# A nanobody against a Thiomonas DUF6471 protein

The target was a DUF6471 domain-containing protein from Thiomonas, possibly one domain of a longer chain. Its site consisted mostly of helical surface and adjoining loops, mixing leucines with charged and polar residues.

Target sequence: MLRNERNPGSADGRQAIDWEREARRIIKSLMVRHDCSAKRLSLLLELQGIEIESRALSNRINRGTFSFAFFLQIARCLNVDKVDVRAISRQ

Starting nanobody: QVQLQESGGGLVQAGGSLRLSCAASGNTSSIDDTGWYRQAPGKEREFVAAILGSGLTQYADSVKGRFTISRDNAKNTVYLQMNSLKPEDTAVYYCASLSSKYWGQGTQVTVSS

Modelled complex:
């Protein structure tokens, strides 16, 4: 993969959003909220028929390039009702 | 080491209810991340329900709305309340420590039509 950098100097003066970091942050915050380590999440995914080793799971989450289908699988494991996407970039 | 003992199985008519218990013992005594599995004759073992130390629960789709998993920390016991039982629920039910992969010896549930 080529360099993954923000767009410097956007036309409206705002910093470009690092979408991969924001995706990582969303999953990580859900995991913290539910006291669910990568090891626990790997076990929950396995229980639902999705085999992924905990180290591979952590790496995939940390890259922030996971598919939306993968996000849905995680959200199901954590009983997530909704995700507030309006908070992206407001920090 | 955690030792897990299931109880509460038996014969019940379709539409009936049973409550399974999984009691933990041993020098750690914590029931943090516990799951229920089941295995019907000639079939692979399948996931039924889980409860994590945080209280997060997860259910197989086939049992959602009918089964409820819960925990009593004072008794070191996890329960599986099974309502609206169907003949397809007939199996040996095992409880397991999800993090350490320890299994109980199983309890038979038989649902007659």
């Amino acid at each position: 993969m080529l360099r993954n950098e923000r767009n410097p100097g956007s036309a409206d003066g705002r910093q470009a959003i690092d979408w991969e970091r924001e995706a990582r942050r969303i999953i990580k915050s859900l995991m913290v909220r539910h006291d669910c380590s990568a090891k626990r999440l790997s076990l929950l995914l396995e229980l639902q028929g999705i085999e992924i080793e905990s180290r591979a799971l952590s790496n995939r989450i940390n890259r922030g390039t996971f598919s939306f289908a993968f996000f849905l699988q995680i959200a199901r494991c954590l009983n997530v009702d909704k995700v507030d996407v309006r908070a992206i970039s407001r920090q | 080491q955690v030792q897990l003992q299931e109880s509460g199985g038996g014969l019940v008519q379709a539409g009936g209810s049973l409550r399974l218990s999984c009691a933990a013992s041993g020098n750690t005594s914590s029931i943090d991340d516990t799951g229920w599995y089941r295995q019907a004759p000639g079939k692979e073992r399948e996931f039924v329900a889980a409860i994590l130390g945080s209280g997060l629960t997860q259910y197989a789709d086939s049992v959602k709305g009918r089964f409820t998993i819960s925990r009593d920390n004072a008794k070191n016991t996890v329960y599986l309340q099974m309502n609206s039982l169907k003949p397809e629920d007939t199996a040996v039910y095992y409880c397991a420590s999800l993090s350490s992969k320890y299994w109980g010896q199983g309890t038979q549930v038989t649902v007659s039509s």

Numbering runs sequentially along each chain, without antibody conventions, and every change was made in the binder. All structures and outcomes were computed predictions, never laboratory measurements.

Initially, the binder's CDR2 loop lay along target residues His34, Leu44, Gln48, Leu78 and Asn79. Its Asp33, in CDR1, paired with target Arg40, while its framework touched target Leu47 and Arg76.

## CDR2 and the target's Leu44

Changing glutamine 58 to asparagine was expected to raise affinity. The glutamine had rested on target Leu44 and Gln48, hydrogen bonding to the latter. Asparagine kept the Leu44 contact and bonded to the backbone of target Cys77, suggesting that a shorter amide suited this space. The change was carried forward.

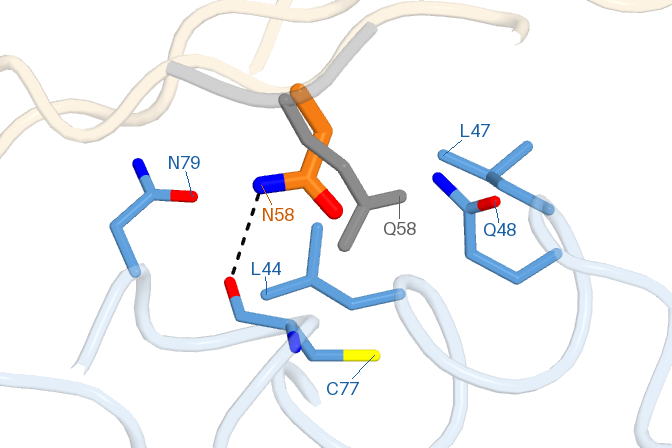
Glutamine 58 to asparagine near target Leu44, Gln48 and Cys77, with the old side chain gray, the new orange and target residues blue. The close-ups each come from a single predicted structure, whose polar contacts are dashed; the text counts only contacts that most of the models share.

Against the best design so far, asparagine 58 to phenylalanine sharply lowered predicted affinity. The binder could no longer be placed reliably. A bulky ring cannot reproduce the amide's hydrogen bond to target Cys77, and may have crowded the site.

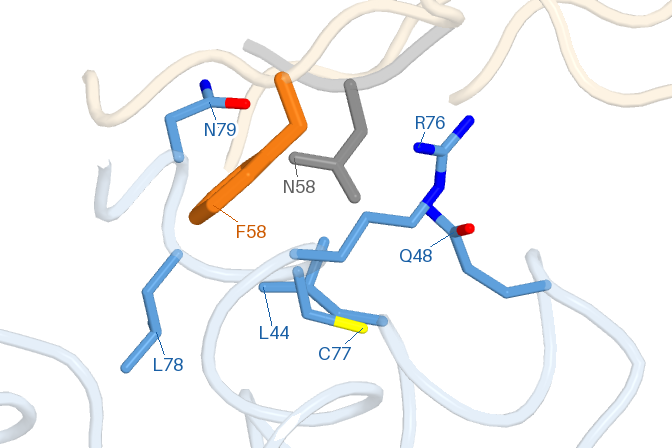
Asparagine 58 to phenylalanine beside target Leu44, Gln48 and Cys77.

Leucine 56 to methionine greatly weakened modelled binding. Leucine had nestled against target Leu78 and Asn79, whereas the variant found no dependable position. Both side chains are hydrophobic, so leucine's branched shape probably mattered.

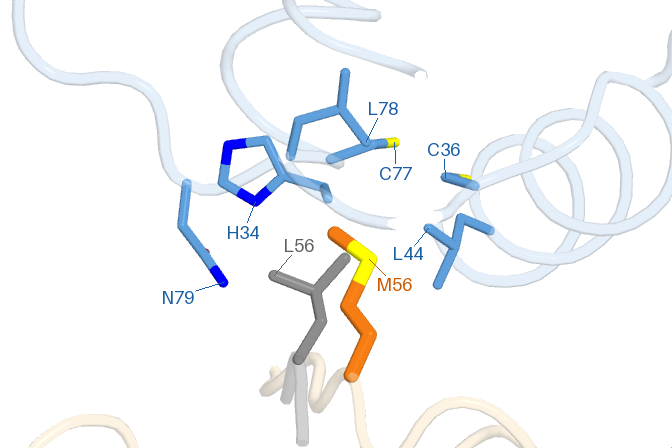
Leucine 56 to methionine near target Leu78 and Asn79.

With leucine 52 to lysine, asparagine 58 to methionine and tyrosine 59 to phenylalanine, the predicted interface was far worse than the best so far. No clear arrangement emerged. Lysine put a positive charge where leucine had touched target Arg40 and Leu44, and methionine removed the amide that bonded to target Cys77. Tyr59 had only grazed target Gln48. The effects could not be separated.

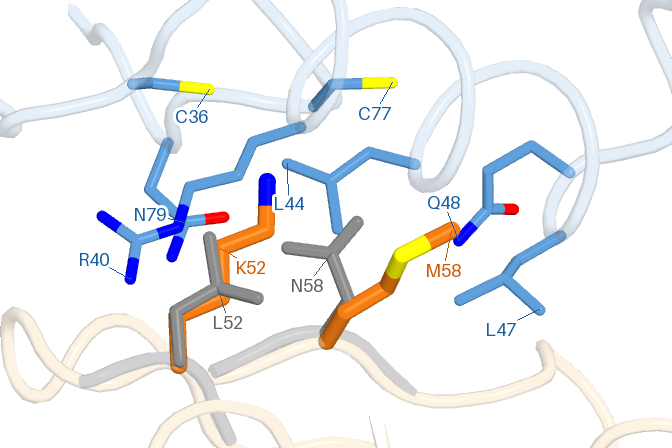
Asparagine 58 to methionine and leucine 52 to lysine, overlaid on the earlier pose near target Arg40, Leu44 and Cys77.

## CDR3, CDR2 and the helix from Leu43 to Gln48

The leucine 98 to phenylalanine variant looked like an improvement in the prediction. In CDR3, leucine had scarcely reached target Leu43 and Leu47. The larger ring settled against both, plausibly burying more hydrophobic surface, and binder Tyr59 gained a backbone hydrogen bond to target Gln48. This became the best design so far.

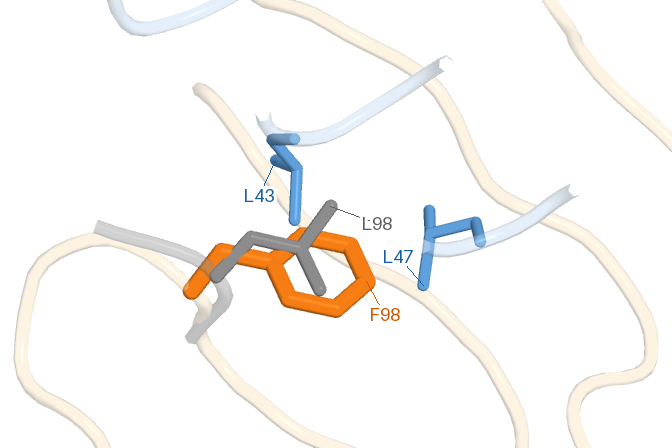
Leucine 98 to phenylalanine beside target Leu43 and Leu47.

Changing tyrosine 59 to leucine was expected to lower affinity. The backbone bond to target Gln48 gave way to a faint contact. Since leucine has the same backbone groups, the tyrosine ring may have helped position them.

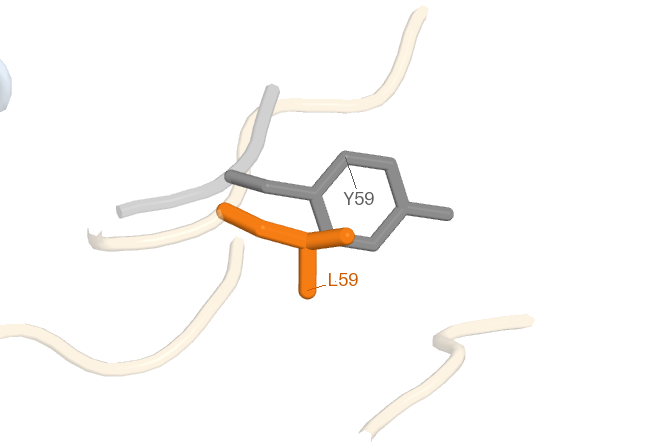
Tyrosine 59 to leucine, with no target residue close enough to draw.

Relative to the best design so far, leucine 56 to valine, tyrosine 59 to phenylalanine and phenylalanine 98 to isoleucine cut predicted affinity steeply. The binder's placement became uncertain. Smaller side chains may have fallen short of target Leu78 at position 56 and target Leu43 and Leu47 at 98, though no change was isolated.

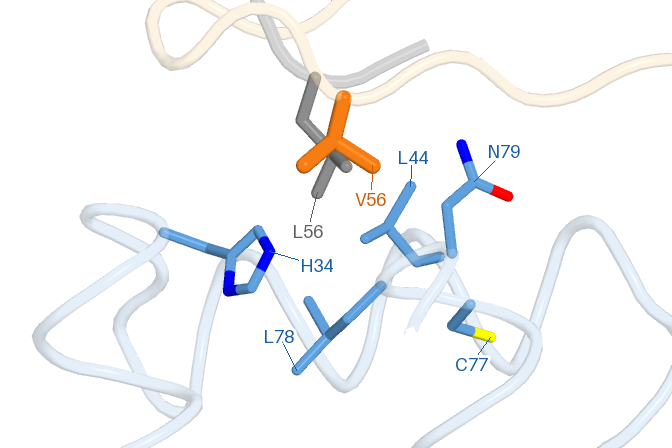
Leucine 56 to valine near target Leu78 and Asn79.

## CDR2 beside the target's Cys77

Asparagine 58 to aspartate weakened computed binding severely, leaving no credible complex. In the best design so far, asparagine bonded to both target Gln48 and the Cys77 backbone. Aspartate is similar in size, but its charged side chain cannot donate a hydrogen bond, a likely handicap beside a backbone carbonyl.

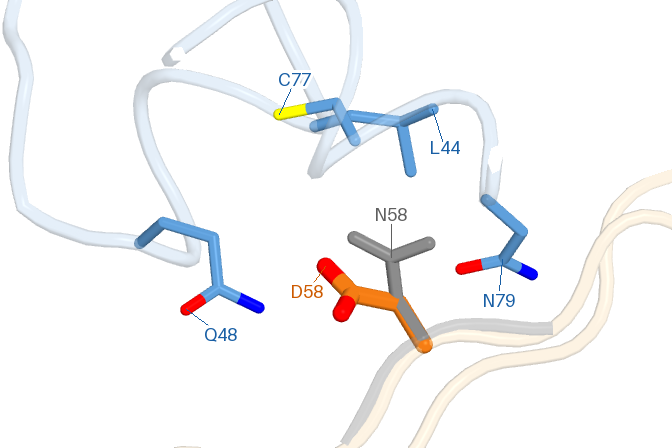
Asparagine 58 to aspartate, overlaid on the earlier pose near target Gln48 and Cys77.

For asparagine 58 to lysine, the modelled interface was much poorer than the best so far, with no settled orientation. Lysine can donate hydrogen bonds, but was probably too long and too charged to replace the amide between target Leu44, Gln48 and Cys77.

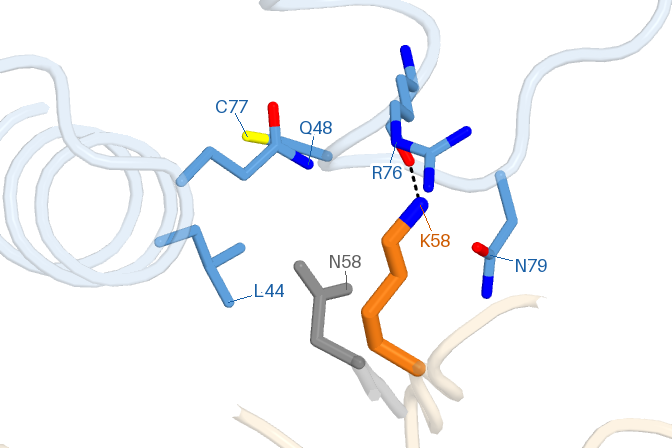
Asparagine 58 to lysine among target Leu44, Gln48 and Cys77.

## CDR1, CDR2 and the surface from Arg40 to Asn79

Combining leucine 52 to glutamate, glycine 53 to tyrosine and leucine 56 to tryptophan looked like a large step backward in the prediction. The binder docked differently. Position 52 left target Arg40 and Leu44 to bond with Ser29 and Arg33. Tyr53 met target Ile88 and Arg90, and position 56 traded target Leu78 and Asn79 for Val32 and Arg33. These new contacts apparently did not compensate for the old.

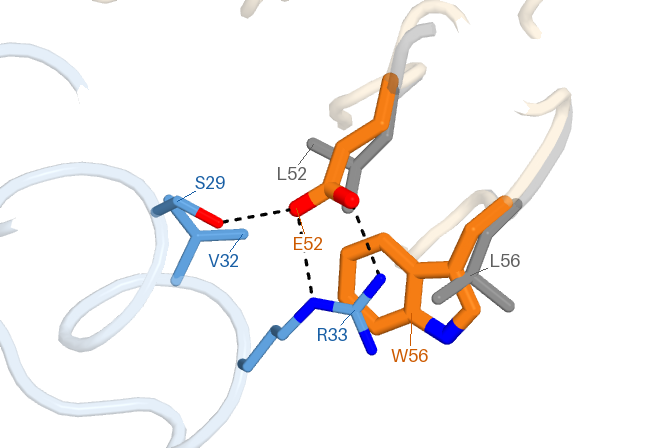
Leucine 56 to tryptophan and leucine 52 to glutamate near target Ser29, Val32 and Arg33, with the old binder overlaid on the new pose.

Changing aspartate 33 to glycine was expected to reduce affinity drastically. It removed the carboxylate that formed a salt bridge with target Arg40, and no reliable placement remained. That charge pair probably anchored CDR1.

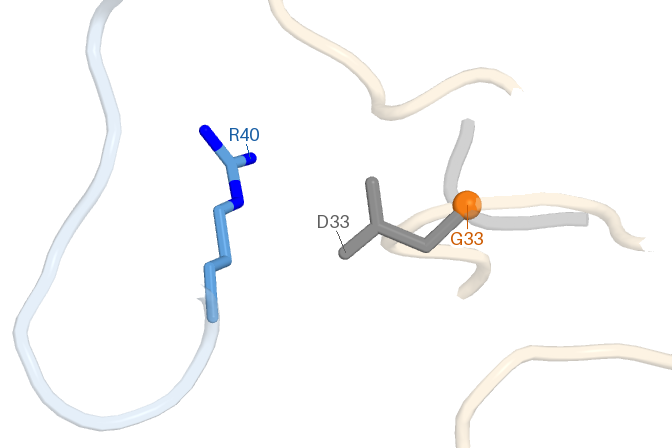
Aspartate 33 to glycine opposite target Arg40.

Compared with the best design so far, asparagine 58 to glutamine lowered predicted affinity greatly. The restored glutamine still touched target Leu44 and bonded to Gln48 and Cys77, while binder Leu56 lost contact with target Asn79. The extra methylene may have displaced the loop, but the contacts did not explain so large a drop.

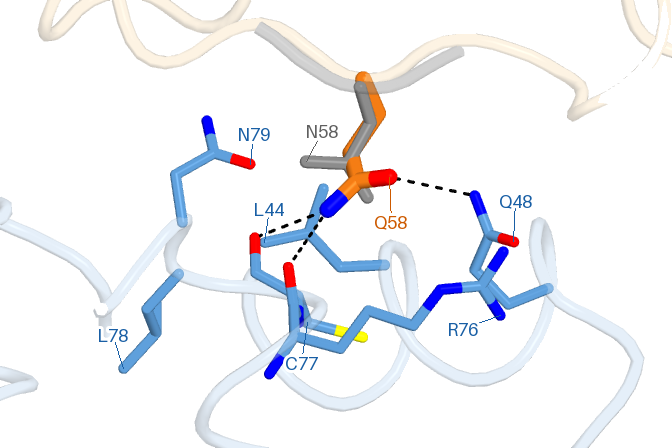
Asparagine 58 to glutamine near target Leu44, Gln48, Cys77 and Asn79.

Aspartate 33 to proline, glycine 53 to leucine and leucine 56 to valine together weakened modelled binding heavily, and no trustworthy complex formed. The variant removed the partner of target Arg40, added bulk near that arginine and shortened the side chain facing target Leu78. Any of these could have contributed.

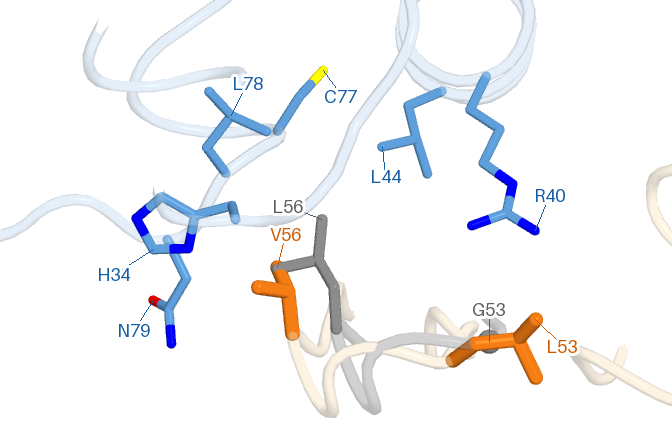
Leucine 56 to valine and glycine 53 to leucine near target His34, Arg40 and Leu78.

With leucine 56 to valine, threonine 57 to serine and phenylalanine 98 to aspartate, the computed interface fell far below the best so far. The docking was unresolved. Thr57 had bonded to target Asn79 through its backbone, which serine retains. The shortened position 56 and a charge facing target Leu43 and Leu47 were likelier, though unproven, causes.

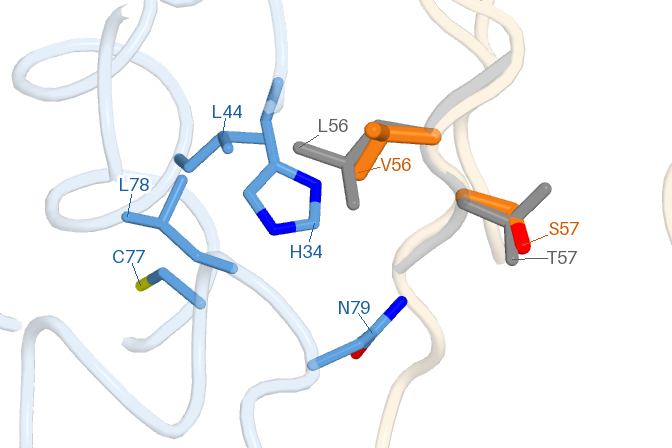
Leucine 56 to valine and threonine 57 to serine, overlaid on the earlier pose near target Leu78 and Asn79.

The aspartate 33 to tryptophan variant looked like a major setback in the model, which could not position it convincingly. Tryptophan can stack against arginine, but apparently could not replace the salt bridge to target Arg40. As with glycine, the missing negative charge offered the simplest explanation.

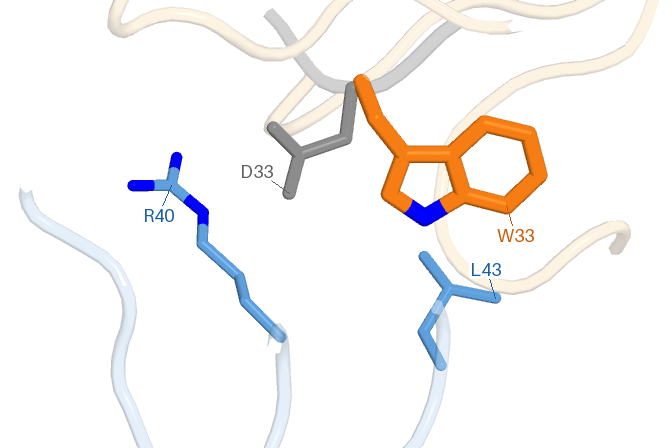
Aspartate 33 to tryptophan, overlaid on the earlier pose near target Arg40 and Leu43.

Changing threonine 57 to phenylalanine, asparagine 58 to histidine and phenylalanine 98 to tyrosine was expected to lower affinity substantially. No binding mode stood out. Rings replaced two compact residues that had bonded to target Asn79, Gln48 and Cys77, and a hydroxyl was added near the target's leucines. Crowding was plausible, but individual effects remained unknown.

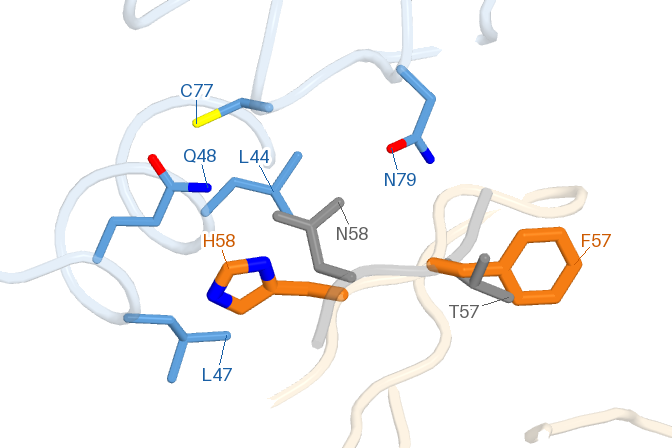
Asparagine 58 to histidine and threonine 57 to phenylalanine near target Gln48, Cys77 and Asn79.

## The rim at the target's His34 and Glu46

Against the best design so far, leucine 52 to valine, serine 54 to arginine and serine 100 to arginine raised predicted affinity. Valine only brushed target Arg40 and Leu44. Like serine, Arg54 bonded to the target's His34 backbone, now through its own backbone, and it also lay against His34 and Asp35. Position 100, previously without a steady contact, formed a salt bridge with target Glu46. Binder Asp33 and Phe98 also settled against target Arg40, and binder Leu56 reached target Cys36. Both arginines plausibly suited the acidic rim, but the credit was shared, and all three changes were kept.

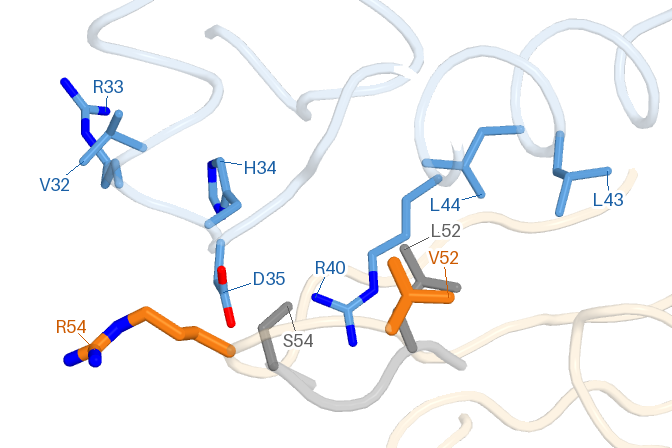
Serine 54 to arginine and leucine 52 to valine near target His34, Asp35, Arg40 and Leu44.

Arginine 54 to serine, phenylalanine 98 to leucine and arginine 100 to serine weakened modelled binding. Ser54 contacted target Asp35 but lost His34, and the bridge to target Glu46 vanished. Leu98 retained only Leu43 of the ring's target partners, losing Arg40, Leu44 and Leu47. Binder Val52 moved against target Arg40, apparently without making up the difference.

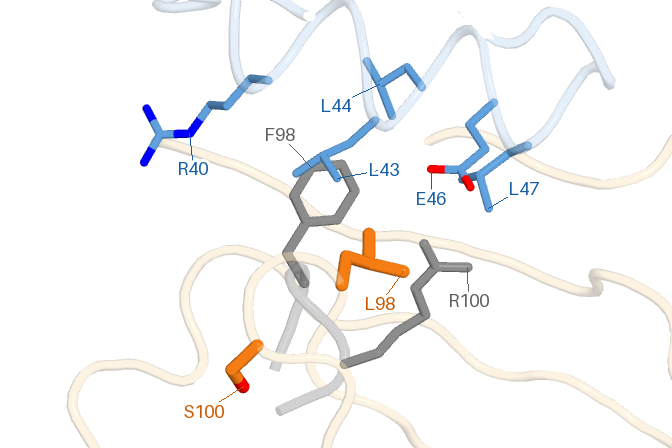
Phenylalanine 98 to leucine and arginine 100 to serine near target Leu43, Glu46 and Leu47.

For glycine 53 to asparagine, the predicted interface was far worse than the best so far. Where glycine had made only glancing contacts, asparagine bonded to target Arg40 and the His34 and Asp35 backbones. However, binder Arg54 lost its backbone bond to target His34, Leu56 lost its His34 contact, and Asp33 no longer lay against target Arg40. The added side chain probably pushed its neighbors out of position.

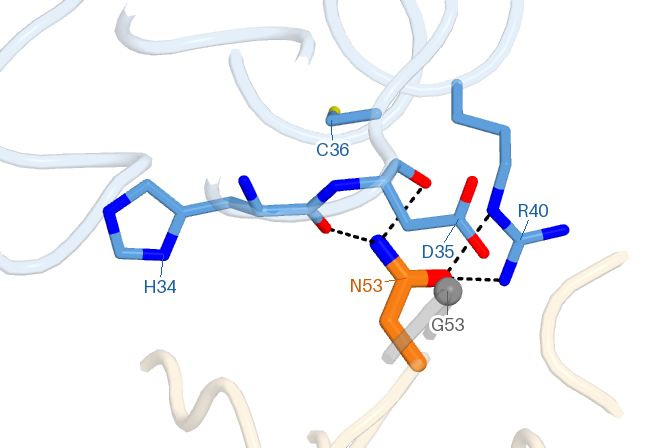
Glycine 53 to asparagine near target His34, Asp35 and Arg40.

## The whole interface

The best design overall carried leucine 52 to valine, serine 54 to arginine, glutamine 58 to asparagine, leucine 98 to phenylalanine and serine 100 to arginine. It was predicted to bind far better than the start, with moderate confidence in its interface.

Final nanobody: QVQLQESGGGLVQAGGSLRLSCAASGNTSSIDDTGWYRQAPGKEREFVAAIVGRGLTNYADSVKGRFTISRDNAKNTVYLQMNSLKPEDTAVYYCASFSRKYWGQGTQVTVSS

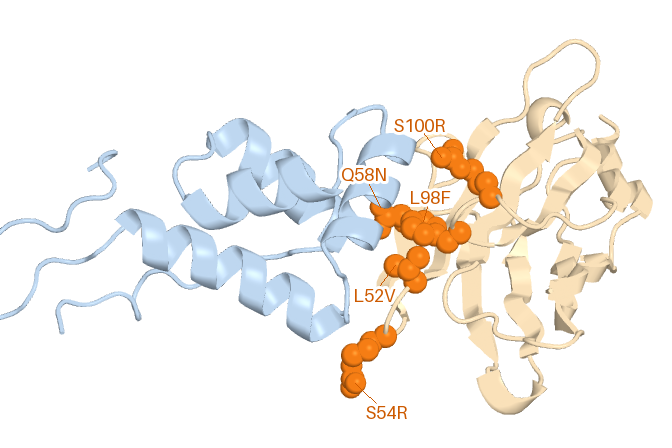
The final complex, with the target pale blue, the binder pale orange and side chains differing from the start as orange spheres.

The predictions favored hydrophobic packing bordered by well-placed polar groups. In the binder, that meant phenylalanine at 98 over target Leu43, Leu44 and Leu47, and leucine at 56 against target Leu78 and Asn79. Position 58 preferred a short, neutral amide beside target Cys77, while Thr57 and Tyr59 supplied backbone bonds to target Asn79 and Gln48. Aspartate at 33 matched target Arg40. Arginines at 54 and 100, near target Asp35 and Glu46, were favored as a group with valine at 52.

The predictions disfavored removing the acid at 33, reshaping Leu56, replacing Tyr59 with leucine, or adding length, bulk or charge at 58. They also favored leaving glycine at 53, where even new hydrogen bonds came at the expense of the surrounding fit.